Researcher: Which surface of the target, a HIT domain-containing protein from the Microgenomates group, does this antibody Fv cover?

Target: MKDCIFCKIVSGDISSYKVYEDKDFLSFLDIRPLTKGNCLVIPKKHYSWTYDVPSFGKYFEVAKKVGLAAQKTFKSDWICFLTLGLEVPHAHIRVIPRYKNDLHEAVINLNRIENFSEKQMINFAKKISQIIN

Starting Fv: VH: DVQLQESGPSLVKPSQTLSLTCSVTGDAMDNALWSWIRKFPGNRLEYMGYVNYKGNTYYNPSLKSRISITRDTSKNQYYLDLNSVTTEDTATYYCANTQFGYWGQGTLVTVSA VL: DIVLTQSPATLSVTPGNSVSLSCRASQSVRYFLHWYQQKSHESPRLLIKAAVLRNSGIPSRFSGSGSGTDFTLSINSVETEDFGMYFCQQYFSKPRTFGGGTKLEIK

Co-folded model of the target and the binder:
Amino acid sequence: MKDCIFCKIVSGDISSYKVYEDKDFLSFLDIRPLTKGNCLVIPKKHYSWTYDVPSFGKYFEVAKKVGLAAQKTFKSDWICFLTLGLEVPHAHIRVIPRYKNDLHEAVINLNRIENFSEKQMINFAKKISQIIN
Amino acid sequence: DVQLQESGPSLVKPSQTLSLTCSVTGDAMDNALWSWIRKFPGNRLEYMGYVNYKGNTYYNPSLKSRISITRDTSKNQYYLDLNSVTTEDTATYYCANTQFGYWGQGTLVTVSA
Amino acid sequence: DIVLTQSPATLSVTPGNSVSLSCRASQSVRYFLHWYQQKSHESPRLLIKAAVLRNSGIPSRFSGSGSGTDFTLSINSVETEDFGMYFCQQYFSKPRTFGGGTKLEIK
Repeated sequence: MKDCIFCKIVSGDISSYKVYEDKDFLSFLDIRPLTKGNCLVIPKKHYSWTYDVPSFGKYFEVAKKVGLAAQKTFKSDWICFLTLGLEVPHAHIRVIPRYKNDLHEAVINLNRIENFSEKQMINFAKKISQIIN
Repeated sequence: DVQLQESGPSLVKPSQTLSLTCSVTGDAMDNALWSWIRKFPGNRLEYMGYVNYKGNTYYNPSLKSRISITRDTSKNQYYLDLNSVTTEDTATYYCANTQFGYWGQGTLVTVSA
Repeated sequence: DIVLTQSPATLSVTPGNSVSLSCRASQSVRYFLHWYQQKSHESPRLLIKAAVLRNSGIPSRFSGSGSGTDFTLSINSVETEDFGMYFCQQYFSKPRTFGGGTKLEIK
């Protein structure tokens, strides 16, 4: 899709901090991360909603794999998975490592954005990717 | 850290091809999008085009197919060729990843007889 | 092409005062907008990424706001090293485009 930011990431027209890729799915760090190691998992084909993805179970298995790798990398206390999708009409699962004092409380605060350097983000993606294998 | 360095001639005659090299050093970014930008006299910036990590290219239509961007991943280099230059192509040329804020130092290329 | 219109073209300010620079896009770029500073004979320096996120090493007196078509770069208590050119750049749509710039100069 011409105006879809995630399609542009899949095509390589927008750079990303990639952590995982297979035939059907792509995962990369969120550039507006809610926590350290916050990733997105998207189908490479354009589907509007997560429940439109034909291999829905496989889609969440990829999200789990990414989440466990991030948890191991950063020693997070647990992982949240979130699918909202209202701003970008391309299916995406937010994989959110949680930390006891991360200030999100019991409800994820979508306005609480962390700011990491480009060097940190490159290193985060490299470490997560290495563990997934 | 990622570092970019432009190299090539500082003077090119009209109708010739302007050829520049960008050398990338430091930690490689496999998903990087490597671009050429130029700054004209008068401070106007133009995004010329890029080559992405898959080897696909995009060229600004304003360059009317005069532009070619290629890469050599074994040398960590990418290249700009701009054909049939005129004095209007006089500018400071940068290699960059503008999304991440990585820029070379820039090289002034003057096109004159 | 998405045109980015920056205003004012030149802004004269006494050090210590605060300023706001405007960037308006001809169509929505959502939050895919960067702010750059460029001083004479230097490469552009990324100040604000994704409209609102201060880049690493950038002083806290710099901040960005806005989304969609209207964006603002704010500099609280301008210092002498802040004088130079400021550009906005969108990366939402091809071709990627820059604004015409705002020159920040001493009053």

Modeller: Mainly the helix and loop spanning Ile5 to Tyr17, plus Arg32, Glu87 and the stretch from Asn115 to Ile122. Structures and outcomes alike are computed, not measured. Binder residues carry H: or L: for the heavy or light chain, each numbered sequentially; target residues have no prefix. Each variant builds on the incumbent, the best design so far.

Researcher: H:Tyr50 hydrogen-bonds to Asp13, and L:Phe92 rests on Ile5. Which way do H:Tyr50Asn and L:Phe92Asn move binding?

Modeller: Predicted binding deteriorates. Both contacts vanish, though L:Asn92 keeps a backbone bond to Lys8. Asparagine is probably too short to replace either ring.

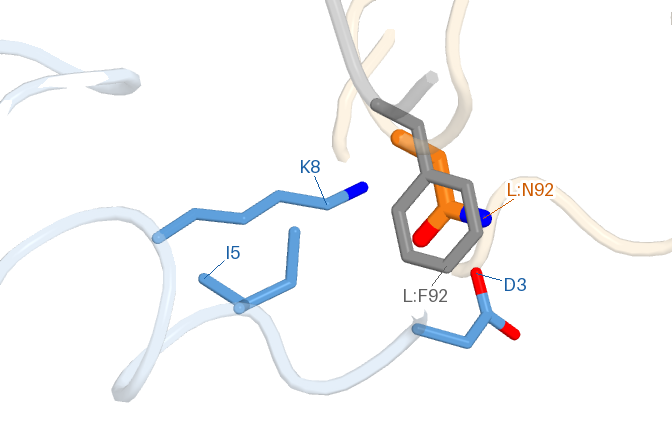
L:Phe92Asn, old side chain gray and new orange, with target residues Asp3, Ile5 and Lys8 blue. Here and below, any dashes link polar atoms that lie close in one sampled model; the description keeps to bonds found in a majority of the models.

Researcher: H:Asn31 touches Ser16, L:Tyr31 touches Arg32, and L:Lys49 bonds to Phe116 and Glu118. Does binding drop with H:Asn31Gln, L:Tyr31Asp and L:Lys49Tyr?

Modeller: Yes, the predicted drop is steep. No reliable pose emerges to show why.

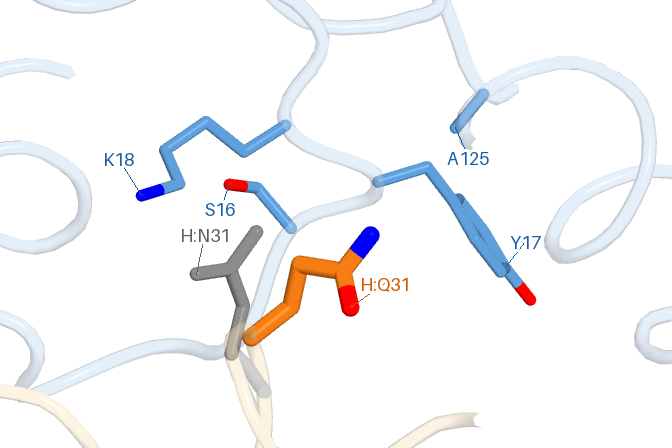
H:Asn31Gln beside Ser16, Tyr17 and Lys18.

Researcher: H:Gln99 bonds to Ser15's backbone, L:Ser56 meets Ser117, and L:Phe92 meets Ile5. Would H:Gln99Leu, L:Ser56Ile and L:Phe92Trp be a step backward?

Modeller: Yes, modelled binding worsens greatly, leaving the pose uncertain. Leucine's side chain cannot hydrogen-bond, which may contribute.

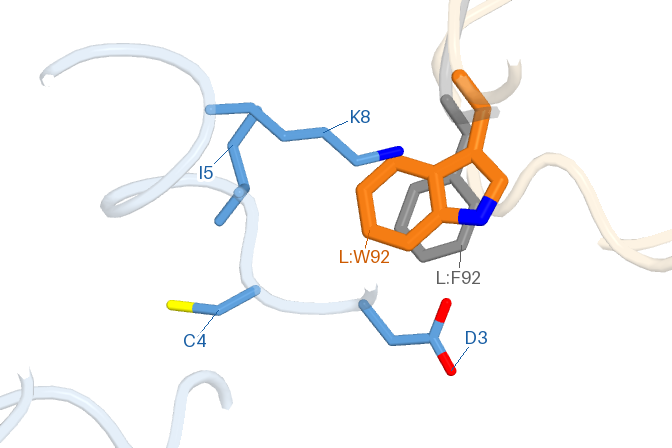
L:Phe92Trp beside Asp3, Ile5 and Lys8.

Researcher: H:Asn31 touches Ser16, H:Phe100 lies against Ser15, Tyr17 and Glu118, and L:Phe32 against Ile5. Where do H:Asn31Tyr, H:Phe100Arg and L:Phe32Leu take binding?

Modeller: Upward in the predictions, making this the incumbent. H:Arg100 still touches Tyr17, bonds to Ser16's backbone and forms a salt bridge with Glu118. L:Leu32 keeps Ile5, while H:Tyr31 only grazes the target. Charge pairing plausibly helps, but no change is isolated.

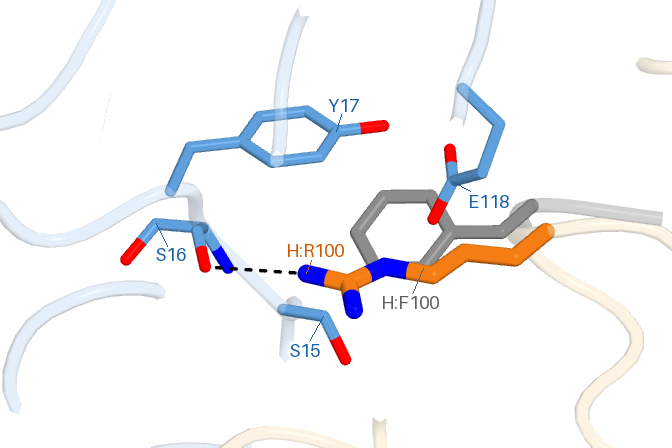
H:Phe100Arg beside Ser16, Tyr17 and Glu118.

Researcher: H:Gln99 and L:Arg96 bond to the backbones of Ser15 and Asp13, respectively. Does binding fall with H:Gln99Phe and L:Arg96Tyr?

Modeller: Yes, predicted binding falls sharply. L:Tyr96 preserves its bond, but H:Phe99 merely leans on Ile14 and Ser15, perhaps leaving polar backbone unpartnered.

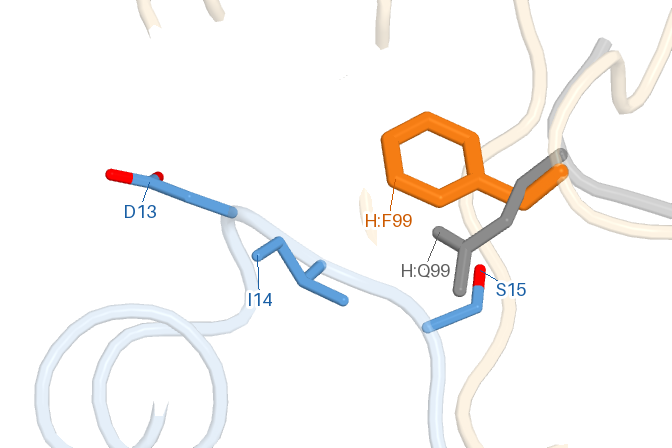
H:Gln99Phe beside Asp13, Ile14 and Ser15.

Researcher: H:Leu33 touches Ile14, H:Asn52 bonds to the Ser11 and Gly12 backbones, and L:Ser93 grazes Lys8. Are H:Leu33Trp, H:Asn52Thr and L:Ser93Thr a setback?

Modeller: Yes, a large predicted one. H:Trp33 spreads across Gly12 to Ser15, H:Thr52 loses the bonds, and L:Thr93 still grazes Lys8. Added bulk seemingly cannot replace polar fit.

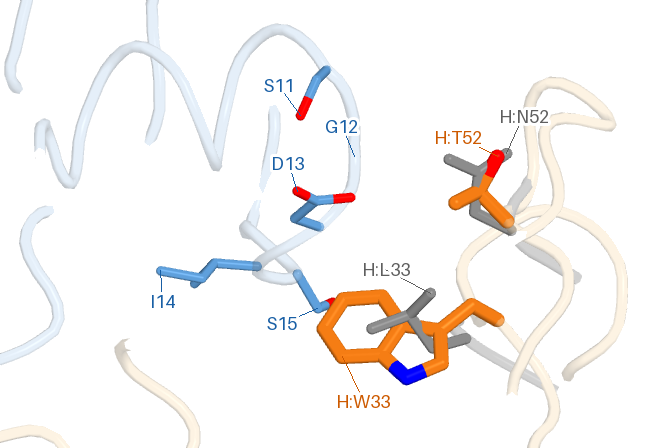
H:Leu33Trp and H:Asn52Thr beside Ser11 through Ser15.

Researcher: H:Tyr102 brushes Glu118, L:Ser56 meets Ser117, and L:Phe92 covers Asp3 and Ile5. Which way does binding go with H:Tyr102Ile, L:Ser56Gly and L:Phe92Leu?

Modeller: Downward, as modelled. H:Ile102 and L:Gly56 make no lasting contact, and L:Leu92 keeps Ile5 but loses Asp3. Reduced packing is the likely cost.

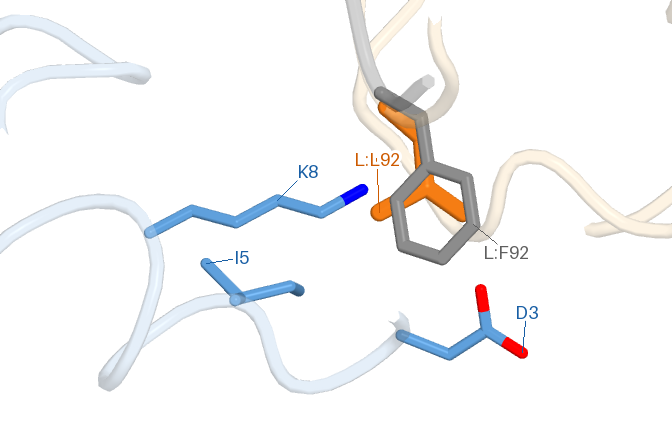
L:Phe92Leu beside Asp3, Ile5 and Lys8.

Researcher: H:Tyr31 skims Ser15 and Ser16, and H:Lys54 bonds to Val10's backbone. Does binding drop with H:Tyr31Leu and H:Lys54Gly?

Modeller: Yes, it is predicted to. H:Leu31 reaches Lys18, but the Val10 bond disappears, as does H:Asn52's bond to Gly12, probably loosening the grip there.

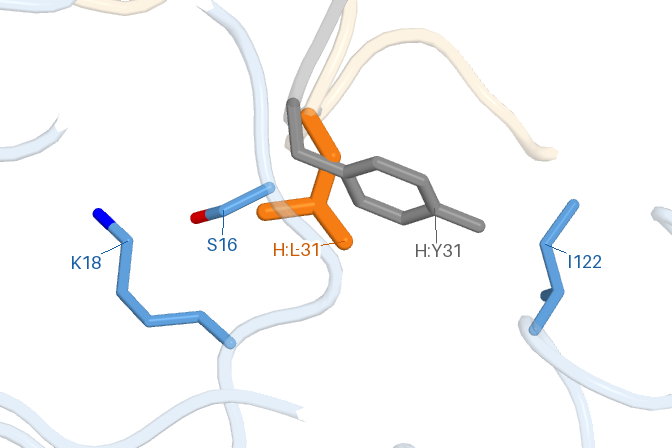
H:Tyr31Leu beside Ser16, Lys18 and Ile122.

Researcher: H:Leu33 sits on Ile14, and L:Leu32 on Ile5. Would H:Leu33His and L:Leu32Ser be a step backward?

Modeller: Yes, computed binding is far worse, with no dependable pose. Polar replacements may suit those hydrophobic neighbours poorly.

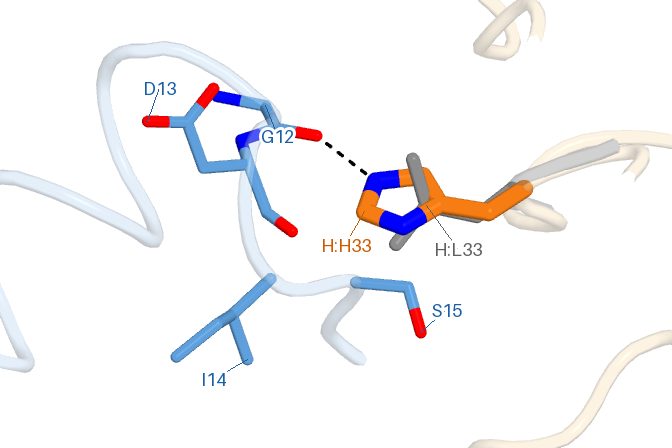
H:Leu33His beside Gly12 through Ser15.

Researcher: H:Ala32 brushes Ser15, while H:Asn52 holds the Ser11 and Gly12 backbones. How do H:Ala32Thr and H:Asn52His shift binding?

Modeller: No clear shift is predicted, so the incumbent stays. H:Thr32 bonds to Ser15, while H:His52 touches Gly12 without the backbone bonds. Gains and losses may cancel.

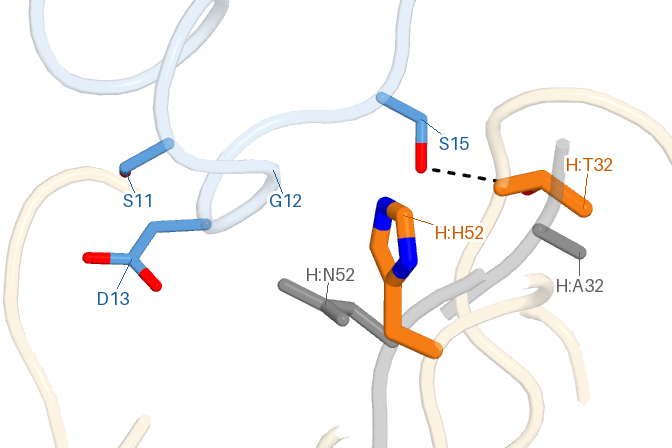
H:Asn52His and H:Ala32Thr beside Ser11, Gly12 and Ser15.

Researcher: H:Asn56 skims Ser11, and H:Gln99 holds Ser15's backbone. Does binding fall with H:Asn56Phe and H:Gln99Leu?

Modeller: Yes, steeply in the predictions. No trustworthy pose results, though losing the Ser15 bond is again a suspect.

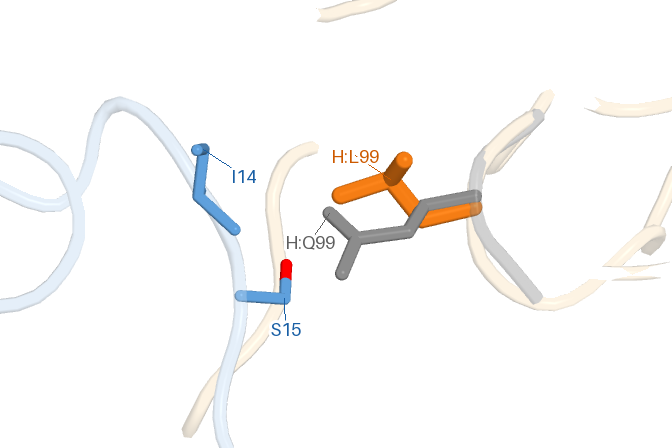
H:Gln99Leu, laid onto the earlier design's pose, beside Ile14 and Ser15.

Researcher: L:Arg30 touches Ile5 and bonds to Glu87's backbone, L:Tyr31 touches Ile5 and Arg32, and H:Gln99 holds Ser15. Are H:Gln99Asp, L:Arg30Met and L:Tyr31Phe a step backward?

Modeller: No, a predicted step forward, and the new incumbent. H:Asp99 bonds to both backbone and side chain of Ser15. L:Met30 lies against Ile5 and Glu87, and L:Phe31 against Ile31 and Arg32. Better hydrogen bonding and hydrophobic packing could both contribute.

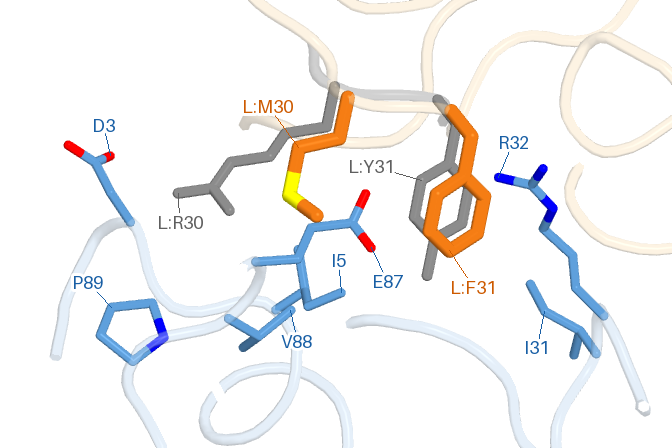
L:Tyr31Phe and L:Arg30Met beside Ile5, Ile31, Arg32 and Glu87.

Researcher: Neither L:Val52 nor L:Pro95 consistently reaches the target. Which way do L:Val52Ile and L:Pro95Leu move binding?

Modeller: Predicted binding improves, and both join the incumbent. L:Ile52 reaches Arg32, and L:Met30 gains Val88. Isoleucine's extra carbon may help, though L:Leu95, still out of contact, could act indirectly.

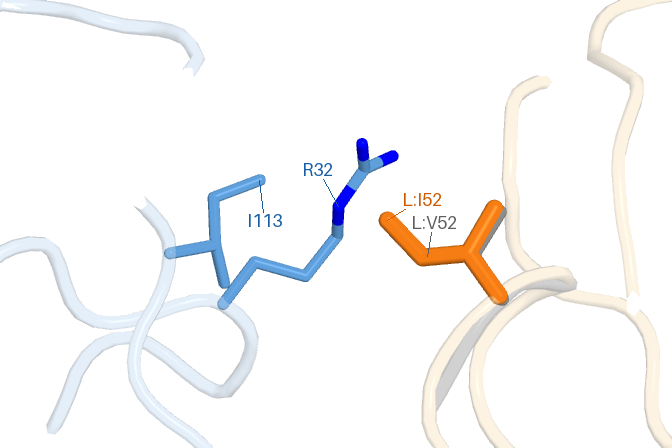
L:Val52Ile beside Arg32 and Ile113.

Researcher: H:Tyr50 bonds to Asp13, L:Leu32 touches Ile5, and L:Leu53 touches Arg32 and Asn115. Does binding drop with H:Tyr50Gly, L:Leu32Tyr and L:Leu53Ser?

Modeller: Yes, modelled binding drops. L:Tyr32 adds Ile31, but H:Gly50 loses Asp13 and L:Ser53 only brushes Asn115. The smaller residues probably leave gaps.

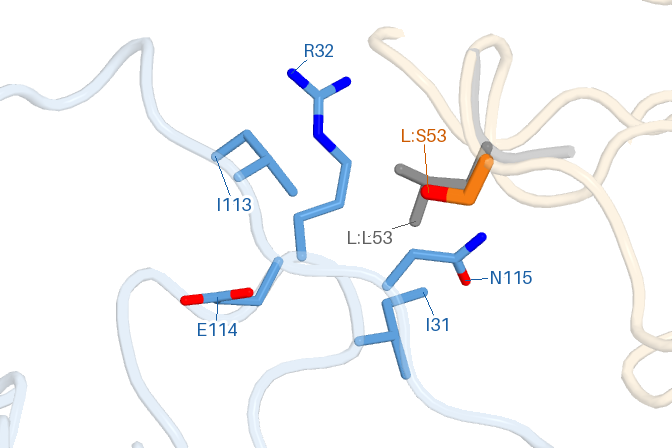
L:Leu53Ser beside Arg32, Ile113 and Asn115.

Researcher: H:Asn52 holds Ser11 and Gly12, H:Asn97 grazes Ser15, and H:Asp99 bonds to it. Would H:Asn52Gln, H:Asn97Arg and H:Asp99Ser be a setback?

Modeller: Yes, predicted binding worsens. H:Gln52 keeps the backbone bonds and adds Asp13, but H:Arg97 finds no partner and H:Ser99 scarcely reaches Ser15. Losing that anchor, along with H:Lys54's contacts, may explain it.

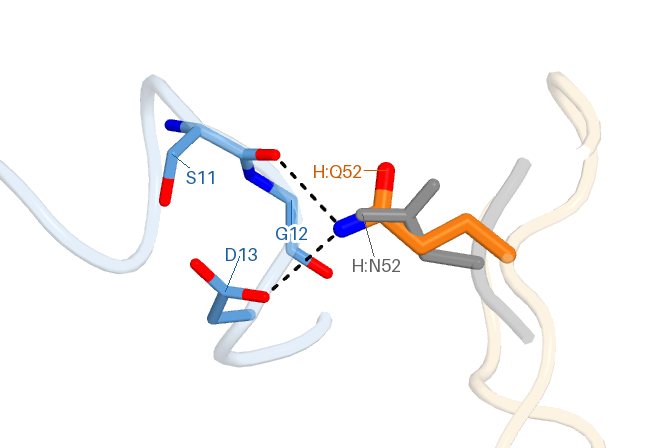
H:Asn52Gln beside Ser11, Gly12 and Asp13.

Researcher: H:Tyr102 bonds to Glu118, and L:Lys49 to Phe116's backbone. Where do H:Tyr102Lys and L:Lys49Gln take binding?

Modeller: Predicted binding stays about level, and the incumbent remains. L:Gln49 loses the backbone bond. H:Lys102 gains a salt bridge to Glu118 while H:Arg100 loses its own, suggesting a simple exchange of partners.

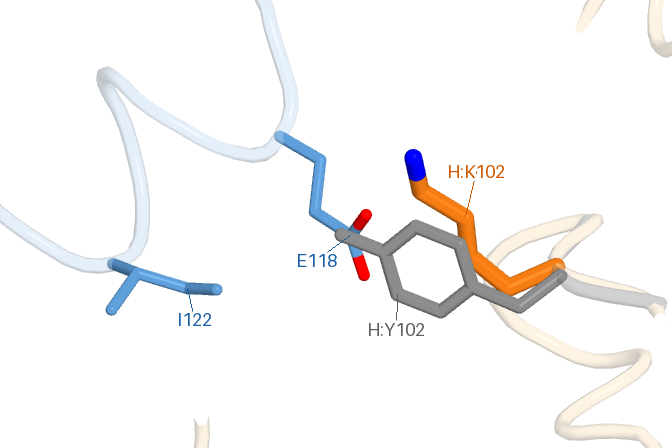
H:Tyr102Lys beside Glu118 and Ile122.

Researcher: H:Leu33 now touches Asp13, H:Arg100 pairs with Glu118, and L:Ile52 meets Arg32. Does binding fall with H:Leu33Tyr, H:Arg100Tyr and L:Ile52Gln?

Modeller: Yes, it is expected to. H:Tyr33 shifts to Ser15, and L:Gln52 only skims Arg32. H:Tyr100 keeps the Ser16 bond but cannot form the salt bridge, a plausible part of the loss.

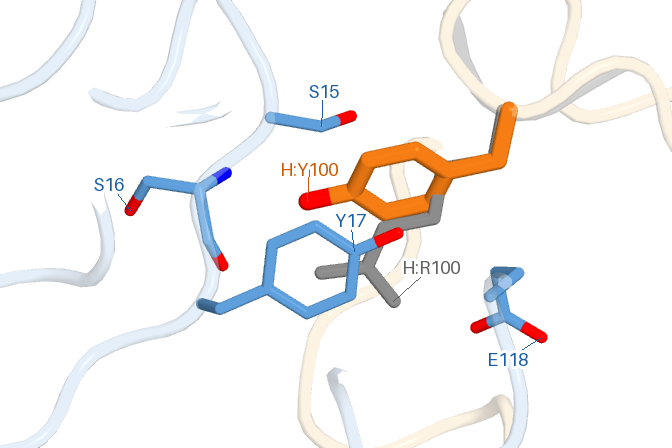
H:Arg100Tyr beside Ser16, Tyr17 and Glu118.

Researcher: Which design comes out best?

Modeller: The one carrying H:Asn31Tyr, H:Gln99Asp, H:Phe100Arg, L:Arg30Met, L:Tyr31Phe, L:Phe32Leu, L:Val52Ile and L:Pro95Leu. It is predicted to bind far better than the start, with a confidently modelled interface.

Final Fv: VH: DVQLQESGPSLVKPSQTLSLTCSVTGDAMDYALWSWIRKFPGNRLEYMGYVNYKGNTYYNPSLKSRISITRDTSKNQYYLDLNSVTTEDTATYYCANTDRGYWGQGTLVTVSA VL: DIVLTQSPATLSVTPGNSVSLSCRASQSVMFLLHWYQQKSHESPRLLIKAAILRNSGIPSRFSGSGSGTDFTLSINSVETEDFGMYFCQQYFSKLRTFGGGTKLEIK

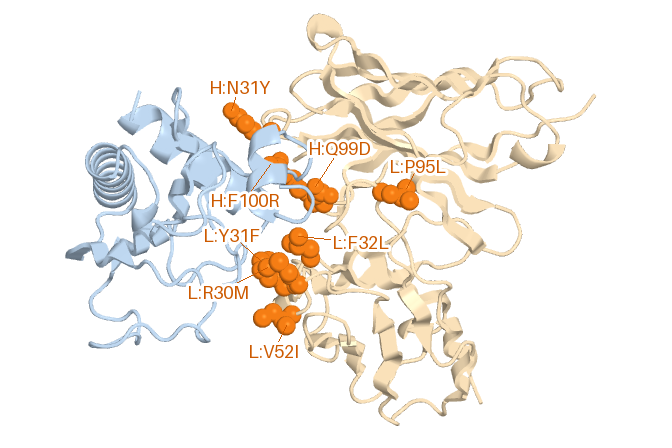
The final complex, target pale blue and binder pale orange, with side chains that differ from the start as orange spheres.

Researcher: What does this target want from a binder?

Modeller: The predictions favor polar partners along Val10 to Ser16: H:Lys54 and H:Asn52 for the backbone, H:Tyr50, L:Lys94 and L:Arg96 around Asp13, and H:Asp99 at Ser15. They favor a positive charge near Glu118, supplied by H:Arg100, with no evident gain from another. Around Ile5, Ile31 and Arg32, they favor hydrophobic packing from L:Met30, L:Phe31, L:Leu32, L:Ile52, L:Leu53 and L:Phe92.

Because changes come in groups, individual roles remain inferences. Still, the predictions argue against hydrophobic replacements for H:Asp99, aromatic rings in place of H:Leu33, and shrinking H:Tyr50 or L:Phe92.